# Reading a nanobody interface on a DinB family protein

Our target was a DinB family protein from Bacteroidota: MGIKQSFLTEFEKEIASTKKLIACIPNDKWDWKPHEKSMSLGELAKHITELTSWTANITEKDKLNFHTDYAPLTATTAAELLDLLDQYQALCKNALENFDDNRWMENWALTAGDHVIANLPKVVANRFIVNNHIYHHRGQLSVYLRILDVPIPGMYGPSADESKKSL

Our starting binder was this nanobody: QVQLQESGGGLVQAGGSLRLSCAASGYIPRNTQMGWYRQAPGKEREFVAAITWDGKTDYADSVKGRFTISRDNAKNTVYLQMNSLKPEDTAVYYCAALDLDEYHFRYWGQGTQVTVSS

A model of the two together, with the target as the first chain:
């Protein structure tokens, strides 16, 4: 199994899990924060959603510049984010399928104008900047929802809100 | 709670000038790039100008030579001087704080309307 097929398998499974959690967001709590230094529920959800699209940039481009290559999301509902995740799923699946596995060690840069935030091999960027970063924030999202008394789905096993089958 | 408050928008004739201000209430980490974005009706929000705490600046090509971003660290305030305004500069202008350590826009202001009449 090549690296792109491993990432594609991971992406399809993990975006399905991300969608299940995003679908749980109560829209009337969009601006709620657990702490003044934390992102709001809506900001966190938007950040998870926008990171999902970065796999396409990493595989198809050599740089993401926040000043020229980035349009911030203005979504105010979970339904809008789910629509975006569907679009990003199709975009990133196509990008990974067409990617040449020999290019994973080519550099990709994250910049803000002339400021270089990161300059990493594409394989490292897709692992750390995108996938691991999403999973980190998705863990935060599940805690946000728990604090708000929203039942949450299991990610890698059942949640406390899911009953075991008696068999 | 950190809040970004824009001011200085309004109606101005083409060729005129406006100065926008963005006052931050609360803590802004040193590794934050402050900037201005704008959104015209029916268009996506677009970059205008940015400044780091040490004074390094960047501008969209459409505003180079006409707009100047500056900051006053003592007042925790960022300014956008807009000269030679054109009708295509008409938009809502948003102040934003880009967290360079967490790779996301941490704060957005509510926006201030700039309208340039021909």
């Amino acid at each position: 199994m090549g690296i792109k097929q491993s990432f594609l398998t991971e992406f399809e499974k993990e975006i399905a899990s991300t969608k299940k959690l995003i679908a749980c967001i109560p829209n009337d709590k969009w601006d709620w924060k657990p702490h003044e230094k934390s992102m709001s529920l809506g900001e966190l959800a938007k950040h998870i959603t926008e990171l999902t699209s970065w796999t396409a940039n990493i595989t198809e481009k050599d740089k993401l510049n926040f000043h020229t290559d980035y349009a911030p999301l203005t979504a105010t509902t979970a339904a809008e984010l789910l629509d975006l995740l569907d679009q990003y799923q199709a975009l990133c699946k196509n990008a990974l399928e067409n990617f040449d596995d020999n290019r994973w060690m080519e550099n990709w840069a994250l910049t803000a104008g002339d400021h270089v935030i990161a300059n990493l091999p594409k394989v490292v960027a897709n692992r750390f900047i995108v996938n691991n970063h999403i999973y980190h924030h998705r863990g935060q999202l599940s805690v946000y929802l728990r604090i708000l008394d929203v039942p949450i789905p299991g990610m890698y096993g059942p949640s406390a809100d899911e009953s075991k089958k008696s068999l | 709670q950190v809040q970004l408050q824009e001011s200085g928008g309004g109606l101005v004739q083409a060729g005129g000038s406006l100065r926008l201000s963005c006052a931050a209430s609360g803590y802004i980490p040193r590794n934050t790039q402050m900037g201005w974005y704008r959104q015209a009706p029916g268009k996506e929000r677009e970059f205008v100008a940015a400044i780091t705490w040490d004074g390094k600046t960047d501008y969209a090509d459409s505003v180079k030579g006409r707009f100047t971003i500056s900051r006053d660290n003592a007042k925790n305030t960022v300014y956008l001087q807009m000269n030679s305004l054109k009708p295509e500069d008409t938009a809502v202008y948003y102040c934003a704080a880009l967290d360079l350590d967490e790779y996301h826009f941490r704060y957005w202001g509510q926006g201030t309307q700039v309208t340039v009449s021909s």

The site combined helical target residues, including H47, W54, H133 and H137, with a stretch running from L110 to I117 and loops around K37 and H67. Numbering is sequential along each chain, with no antibody scheme applied.

All structures and outcomes were computed rather than measured. Each design made one edit to the reference, the best binder up to that point, and was compared with it.

## CDR3 against F66, Y70 and I117

Let's begin in CDR3. The bottom line on F105L was poorer predicted binding. The binder's phenylalanine had rested against the target's F66 and Y70, whereas leucine reached only Y70. Losing part of that aromatic cluster may have been the cost.

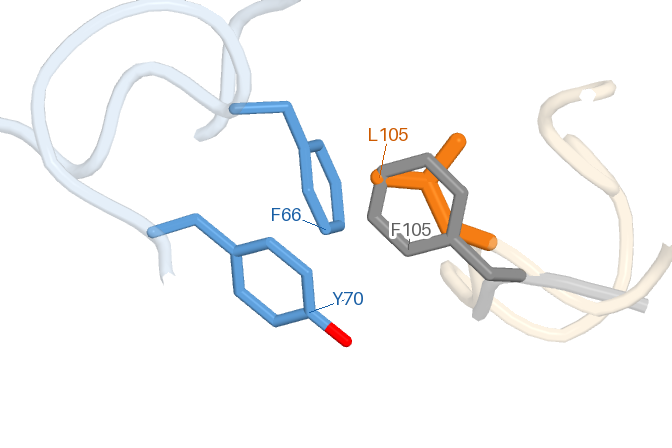
F105L beside the target's F66 and Y70, with the old side chain gray, the new one orange and target residues blue. Throughout, dashed lines are the polar contacts of just the one model drawn; the text goes by what most predictions agree on, which may be fewer bonds.

The predicted outcome of F105I was no real change in binding, and we kept the reference. Isoleucine only grazed the target's Y70 and P72. Elsewhere, however, the binder's Y37 met P72 and its R106 formed a salt bridge with the target's E43. These may have compensated, so lost packing alone could not account for both edits.

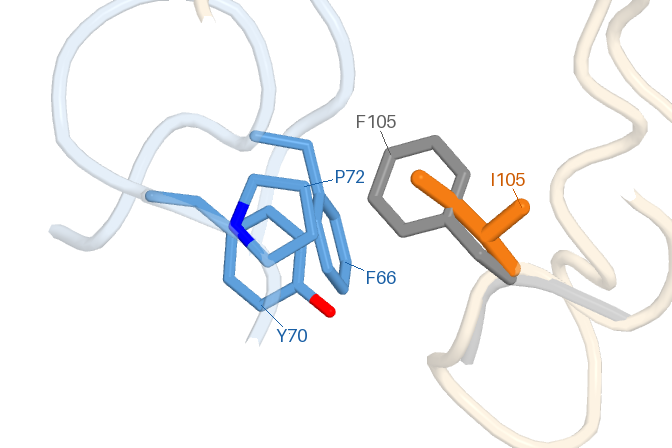
F105I with the target's F66, Y70 and P72.

With L100H, the modelled complex seemed more loosely bound. This CDR3 leucine had lain against the target's H115 and I117. Histidine stayed on I117 and hydrogen-bonded to its backbone, but left H115, while the binder's F105 lost the target's Y70. The new bond apparently did not repay the lost packing.

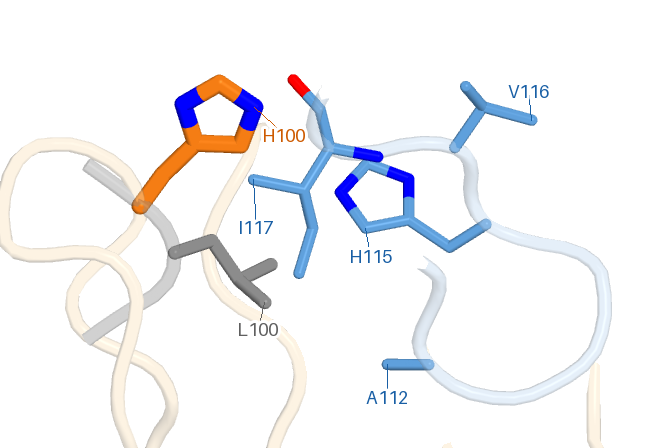
L100H with the target's H115 and I117.

## The loops around H67 and K37

After Q33Y, in CDR1, predicted affinity fell below that of the reference. Glutamine had hydrogen-bonded to the target's H67 and the backbone of A112. Tyrosine kept both bonds and added packing against both residues, so its own contacts did not explain the loss.

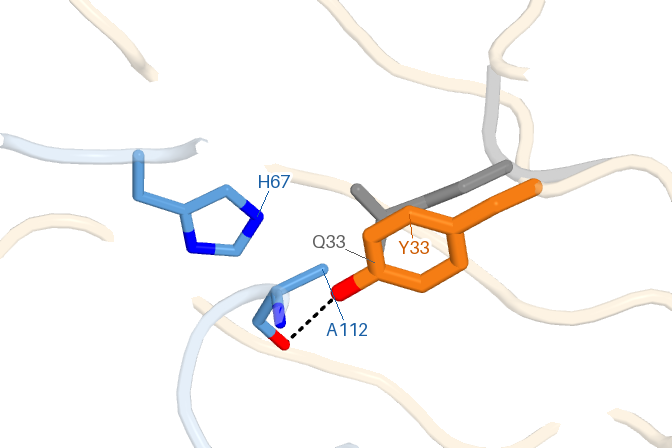
Q33Y with the target's H67 and A112.

For R106Y, in CDR3, the computed result was weaker binding. Arginine had hydrogen-bonded to the backbone of the target's K37, and tyrosine leaned on the target's M39 instead. Arginine's long reach and multiple donors probably suited this loop better than a rigid ring.

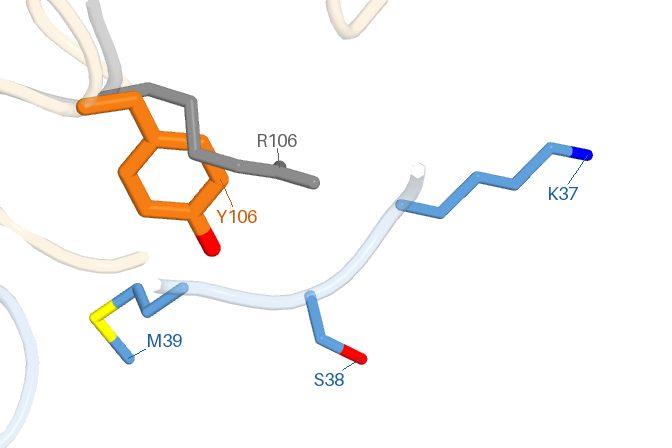
R106Y with the target's K37, S38 and M39.

Once L98N was introduced, the predicted interaction weakened sharply. Leucine had joined CDR3 to the target's F66. With asparagine the binder could not be placed reliably, leaving no new contacts to read. A polar amide was plausibly a poor substitute against that hydrophobic ring.

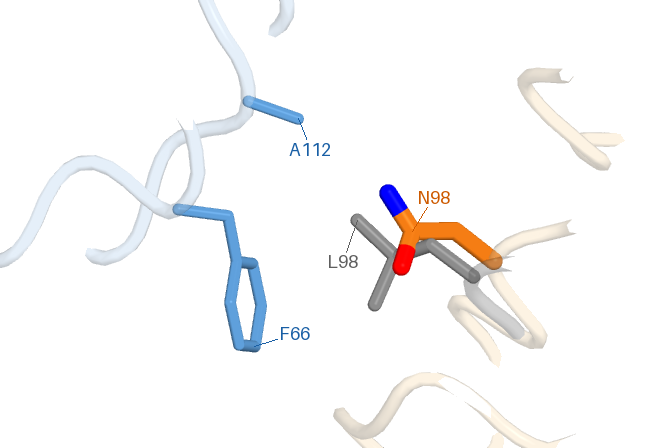
L98N with the target's F66 and A112.

The bottom line on A50R, in CDR2, was far poorer predicted binding. Alanine had just brushed the target's H67. Arginine pressed against it, and the binder's Q33 lost its bond to the target's A112. The spot may have been too cramped for a long side chain, or unsuited to a positive charge.

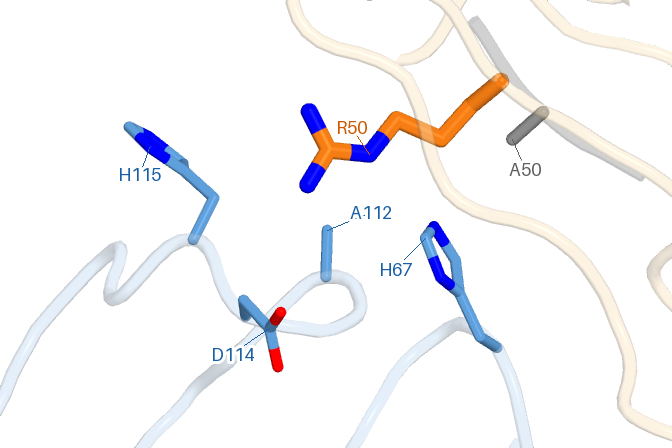
A50R with the target's H67, A112, D114 and H115.

The predicted outcome of D58Y, also in CDR2, was a gain in binding, and this design became the reference. Aspartate had touched and hydrogen-bonded to the target's H67. Tyrosine still lay against H67, but also reached the target's G113 and bonded to D114, suggesting that extra length helped. The binder's Y27 and R106 gained packing on the target's K37 and M39, respectively.

Notice that Q33 lost its A112 bond here too, and that the binder's Q1 lost a backbone bond to the target's E36, as it had in most earlier designs. Neither bond appeared essential.

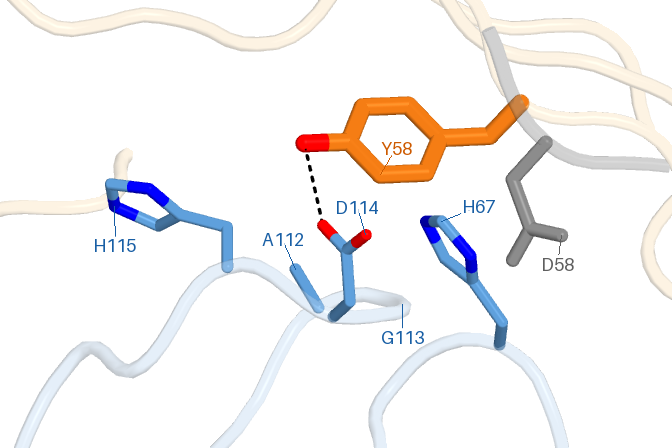
D58Y with the target's H67, G113 and D114.

## The strand at I117 and the flanking loops

With L100Y, the modelled complex seemed just as tightly bound, and the edit was not kept. Like leucine, tyrosine covered the target's H115 and I117. Set beside histidine, this suggested that the position accepted a ring if it offered enough hydrophobic surface.

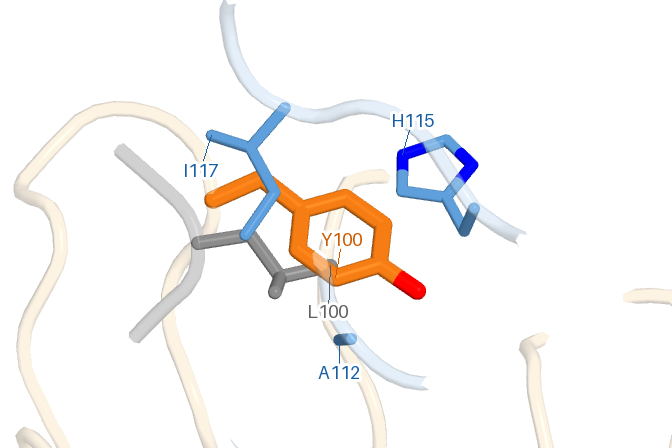
L100Y with the target's H115 and I117.

After R106Y, now on the D58Y background, predicted affinity again dropped below the reference. Here arginine had bonded to the backbone of the target's K37 and S38 while resting on M39. Tyrosine preserved only the M39 contact, which pointed to the backbone bonds as what mattered.

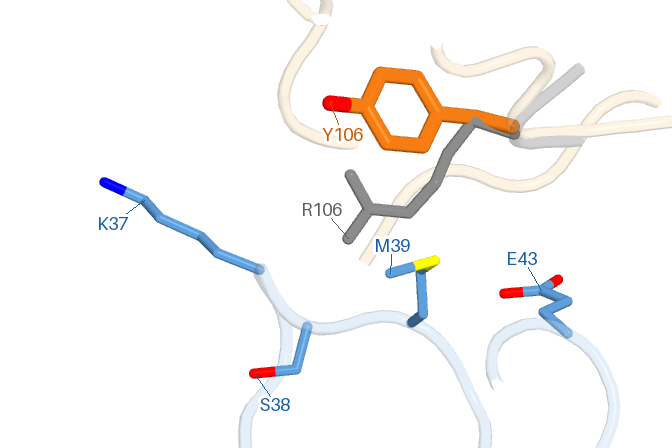
R106Y with the target's K37, S38, M39 and E43.

For Q33L, the computed binding was much weaker. Glutamine had still been hydrogen-bonded to the target's H67, but leucine, with no polar group, scarcely reached H67 or A112. The binder's Y58 also shifted from H67 to the target's H115. Position 33 seemed to need a polar tip, although tyrosine had shown that this was not sufficient.

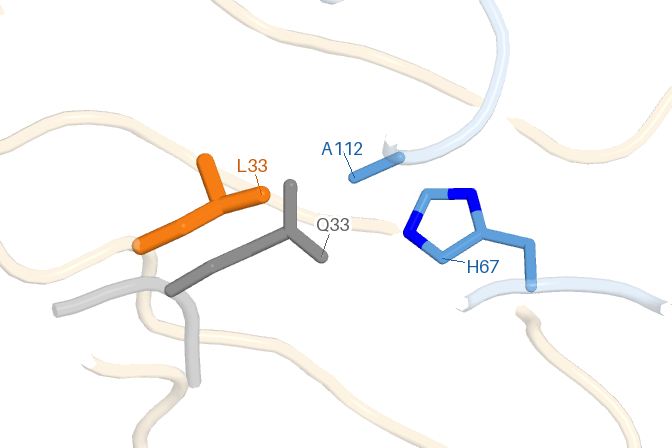
Q33L with the target's H67 and A112.

Once Q33E was introduced, the predicted interaction strengthened, and Q33E/D58Y became the reference. Glutamate kept the hydrogen bond to the target's H67 and added packing against it, though the binder's L100 lost the target's H115. A carboxylate is a strong acceptor for a histidine NH, and it probably improved the pairing without tyrosine's bulk.

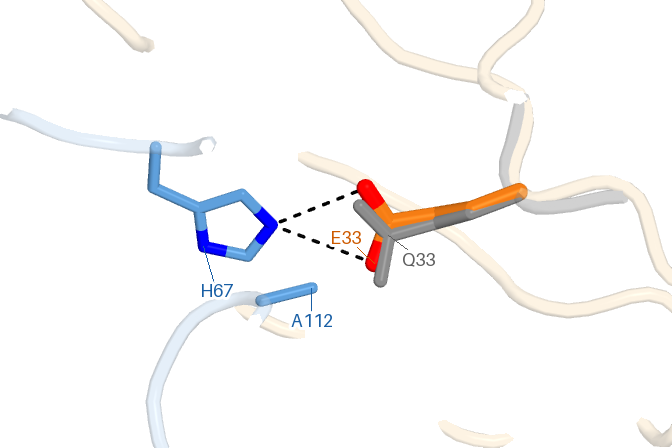
Q33E with the target's H67 and A112.

## The helical face around H47 and H137

The bottom line on E102F, in CDR3, was much poorer predicted binding. Glutamate had bonded to the target's H137 and, through its backbone, to H47. Phenylalanine made neither bond and only skimmed the target's H133, while the binder's neighboring Y103 lost W54 and H133. These histidines apparently favored a polar partner.

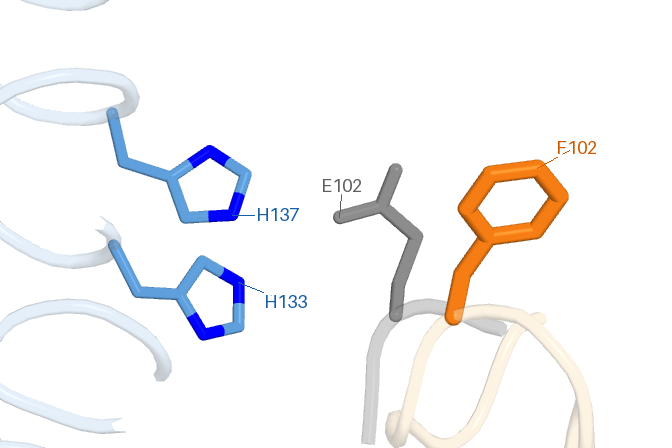
E102F with the target's H133 and H137.

The predicted outcome of R106L was a loss of binding. In this reference, arginine had the backbone bonds to the target's K37 and S38, packing on M39 and a salt bridge with E43. Leucine made no lasting contact. As with tyrosine, the likely problem was losing arginine's polar reach.

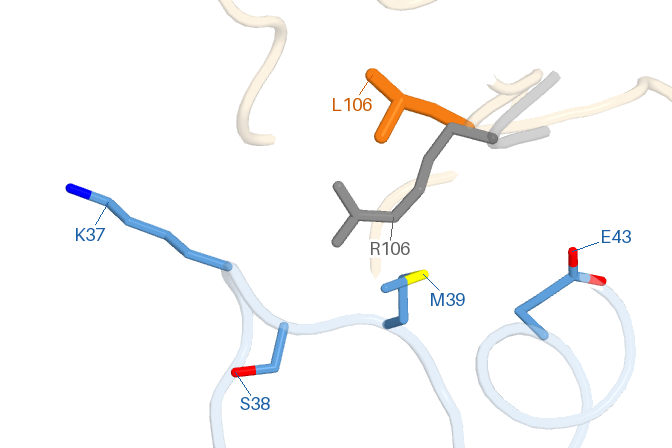
R106L with the target's K37, S38, M39 and E43.

With E102D, the modelled complex seemed as tightly bound as before, so glutamate stayed. Aspartate retained the backbone bond to the target's H47 and the bond to H137, and added bonds to H47 and H133. The extra bonds brought no predicted gain, suggesting that the carboxylate mattered more than its exact reach.

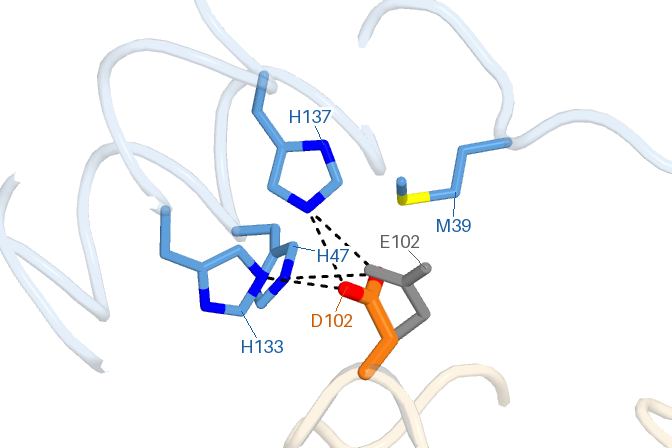
E102D with the target's H47, H133 and H137.

## The D114 turn and the aromatic contacts

After Y58E, predicted affinity rose above the reference, and this design took its place. By then, tyrosine had been packing only on the target's H67. Glutamate instead lay against the target's G113 and D114 and bonded to the D114 backbone, while the binder's E102 gained a bond to the target's H133.

There were apparent costs: two negative charges sat close together, and the binder's K56 lost its salt bridge with D114. Charge was therefore an unlikely explanation. Both replacements for the original aspartate were longer and had engaged this turn, so reach was the more plausible one.

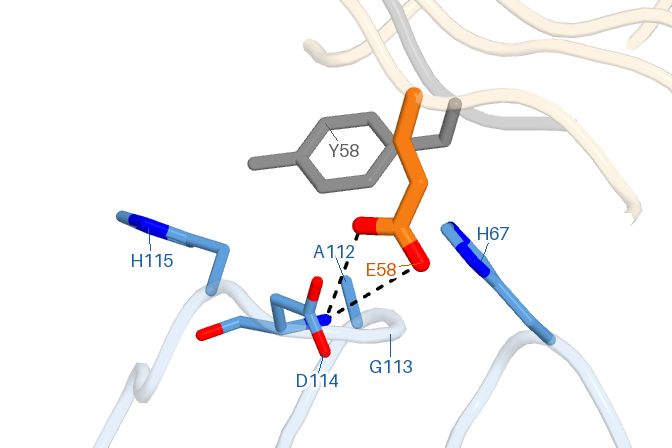
Y58E with the target's H67, G113 and D114.

For Y103F, in CDR3, the computed binding was essentially unaltered, and we retained tyrosine. Both rings nestled among the target's W54, F66, L110, I117 and I129, with phenylalanine also touching H133. In this largely hydrophobic pocket, the hydroxyl seemed dispensable.

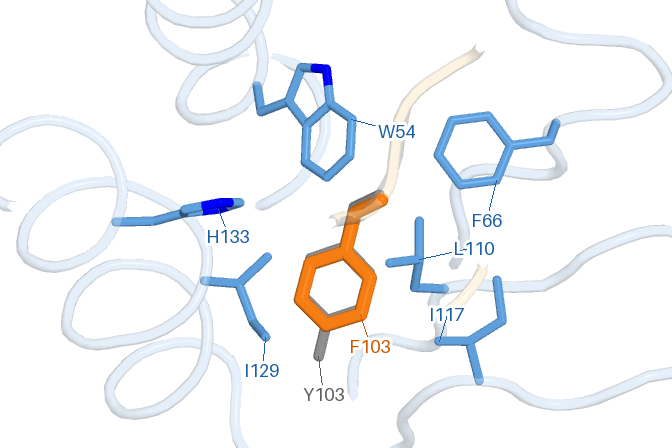
Y103F with the target's W54, F66, L110, I117, I129 and H133.

Once F105H was introduced, the predicted interaction weakened greatly, and the edit was dropped. Phenylalanine had sat against the target's F66 and Y70, but with histidine no dependable binding arrangement emerged. Since isoleucine had been tolerated and leucine had cost less, polarity was probably more damaging here than losing the ring.

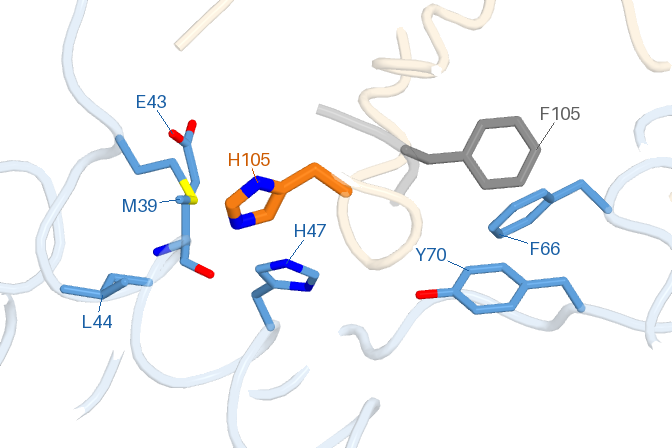
F105H laid onto the earlier design's pose, with the target's H47, F66 and Y70.

## What the target favored

The best design carried Q33E/D58E relative to the start, with position 58 having passed through tyrosine. Its predicted binding was far better than that of the starting nanobody, and its modelled interface was confident.

Its sequence was: QVQLQESGGGLVQAGGSLRLSCAASGYIPRNTEMGWYRQAPGKEREFVAAITWDGKTEYADSVKGRFTISRDNAKNTVYLQMNSLKPEDTAVYYCAALDLDEYHFRYWGQGTQVTVSS

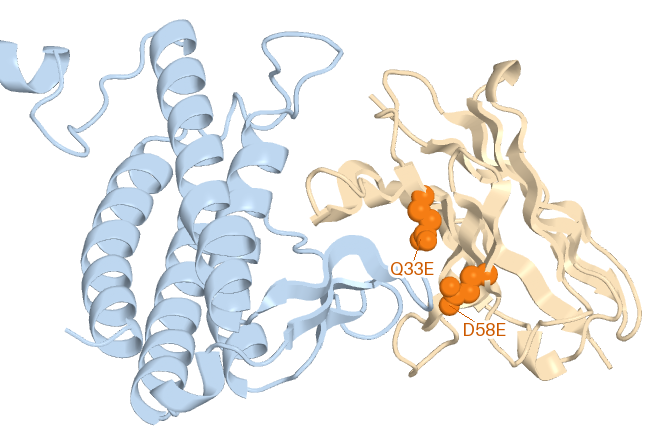
The whole final complex, with the target pale blue, the binder pale orange and side chains that differ from the start as orange spheres.

So what did this target want? The predictions favored a hydrophobic CDR3 core: leucine at binder position 98 against the target's F66, leucine or tyrosine at 100 against H115 and I117, either tyrosine or phenylalanine at 103 in the W54 pocket, and phenylalanine at 105 against F66 and Y70, with isoleucine tolerated.

Around that core, they favored glutamate at 33 for the target's H67, either acid at 102 for its helical histidines, and arginine at 106 for the K37 loop and E43. At 58 they favored enough length to reach G113 and D114, with glutamate the best of those tried.

They argued against asparagine at 98, histidine at 100 or 105, leucine at 105, arginine in place of the small A50, and trading the polar side chains at 33, 102 or 106 for hydrophobic or aromatic ones.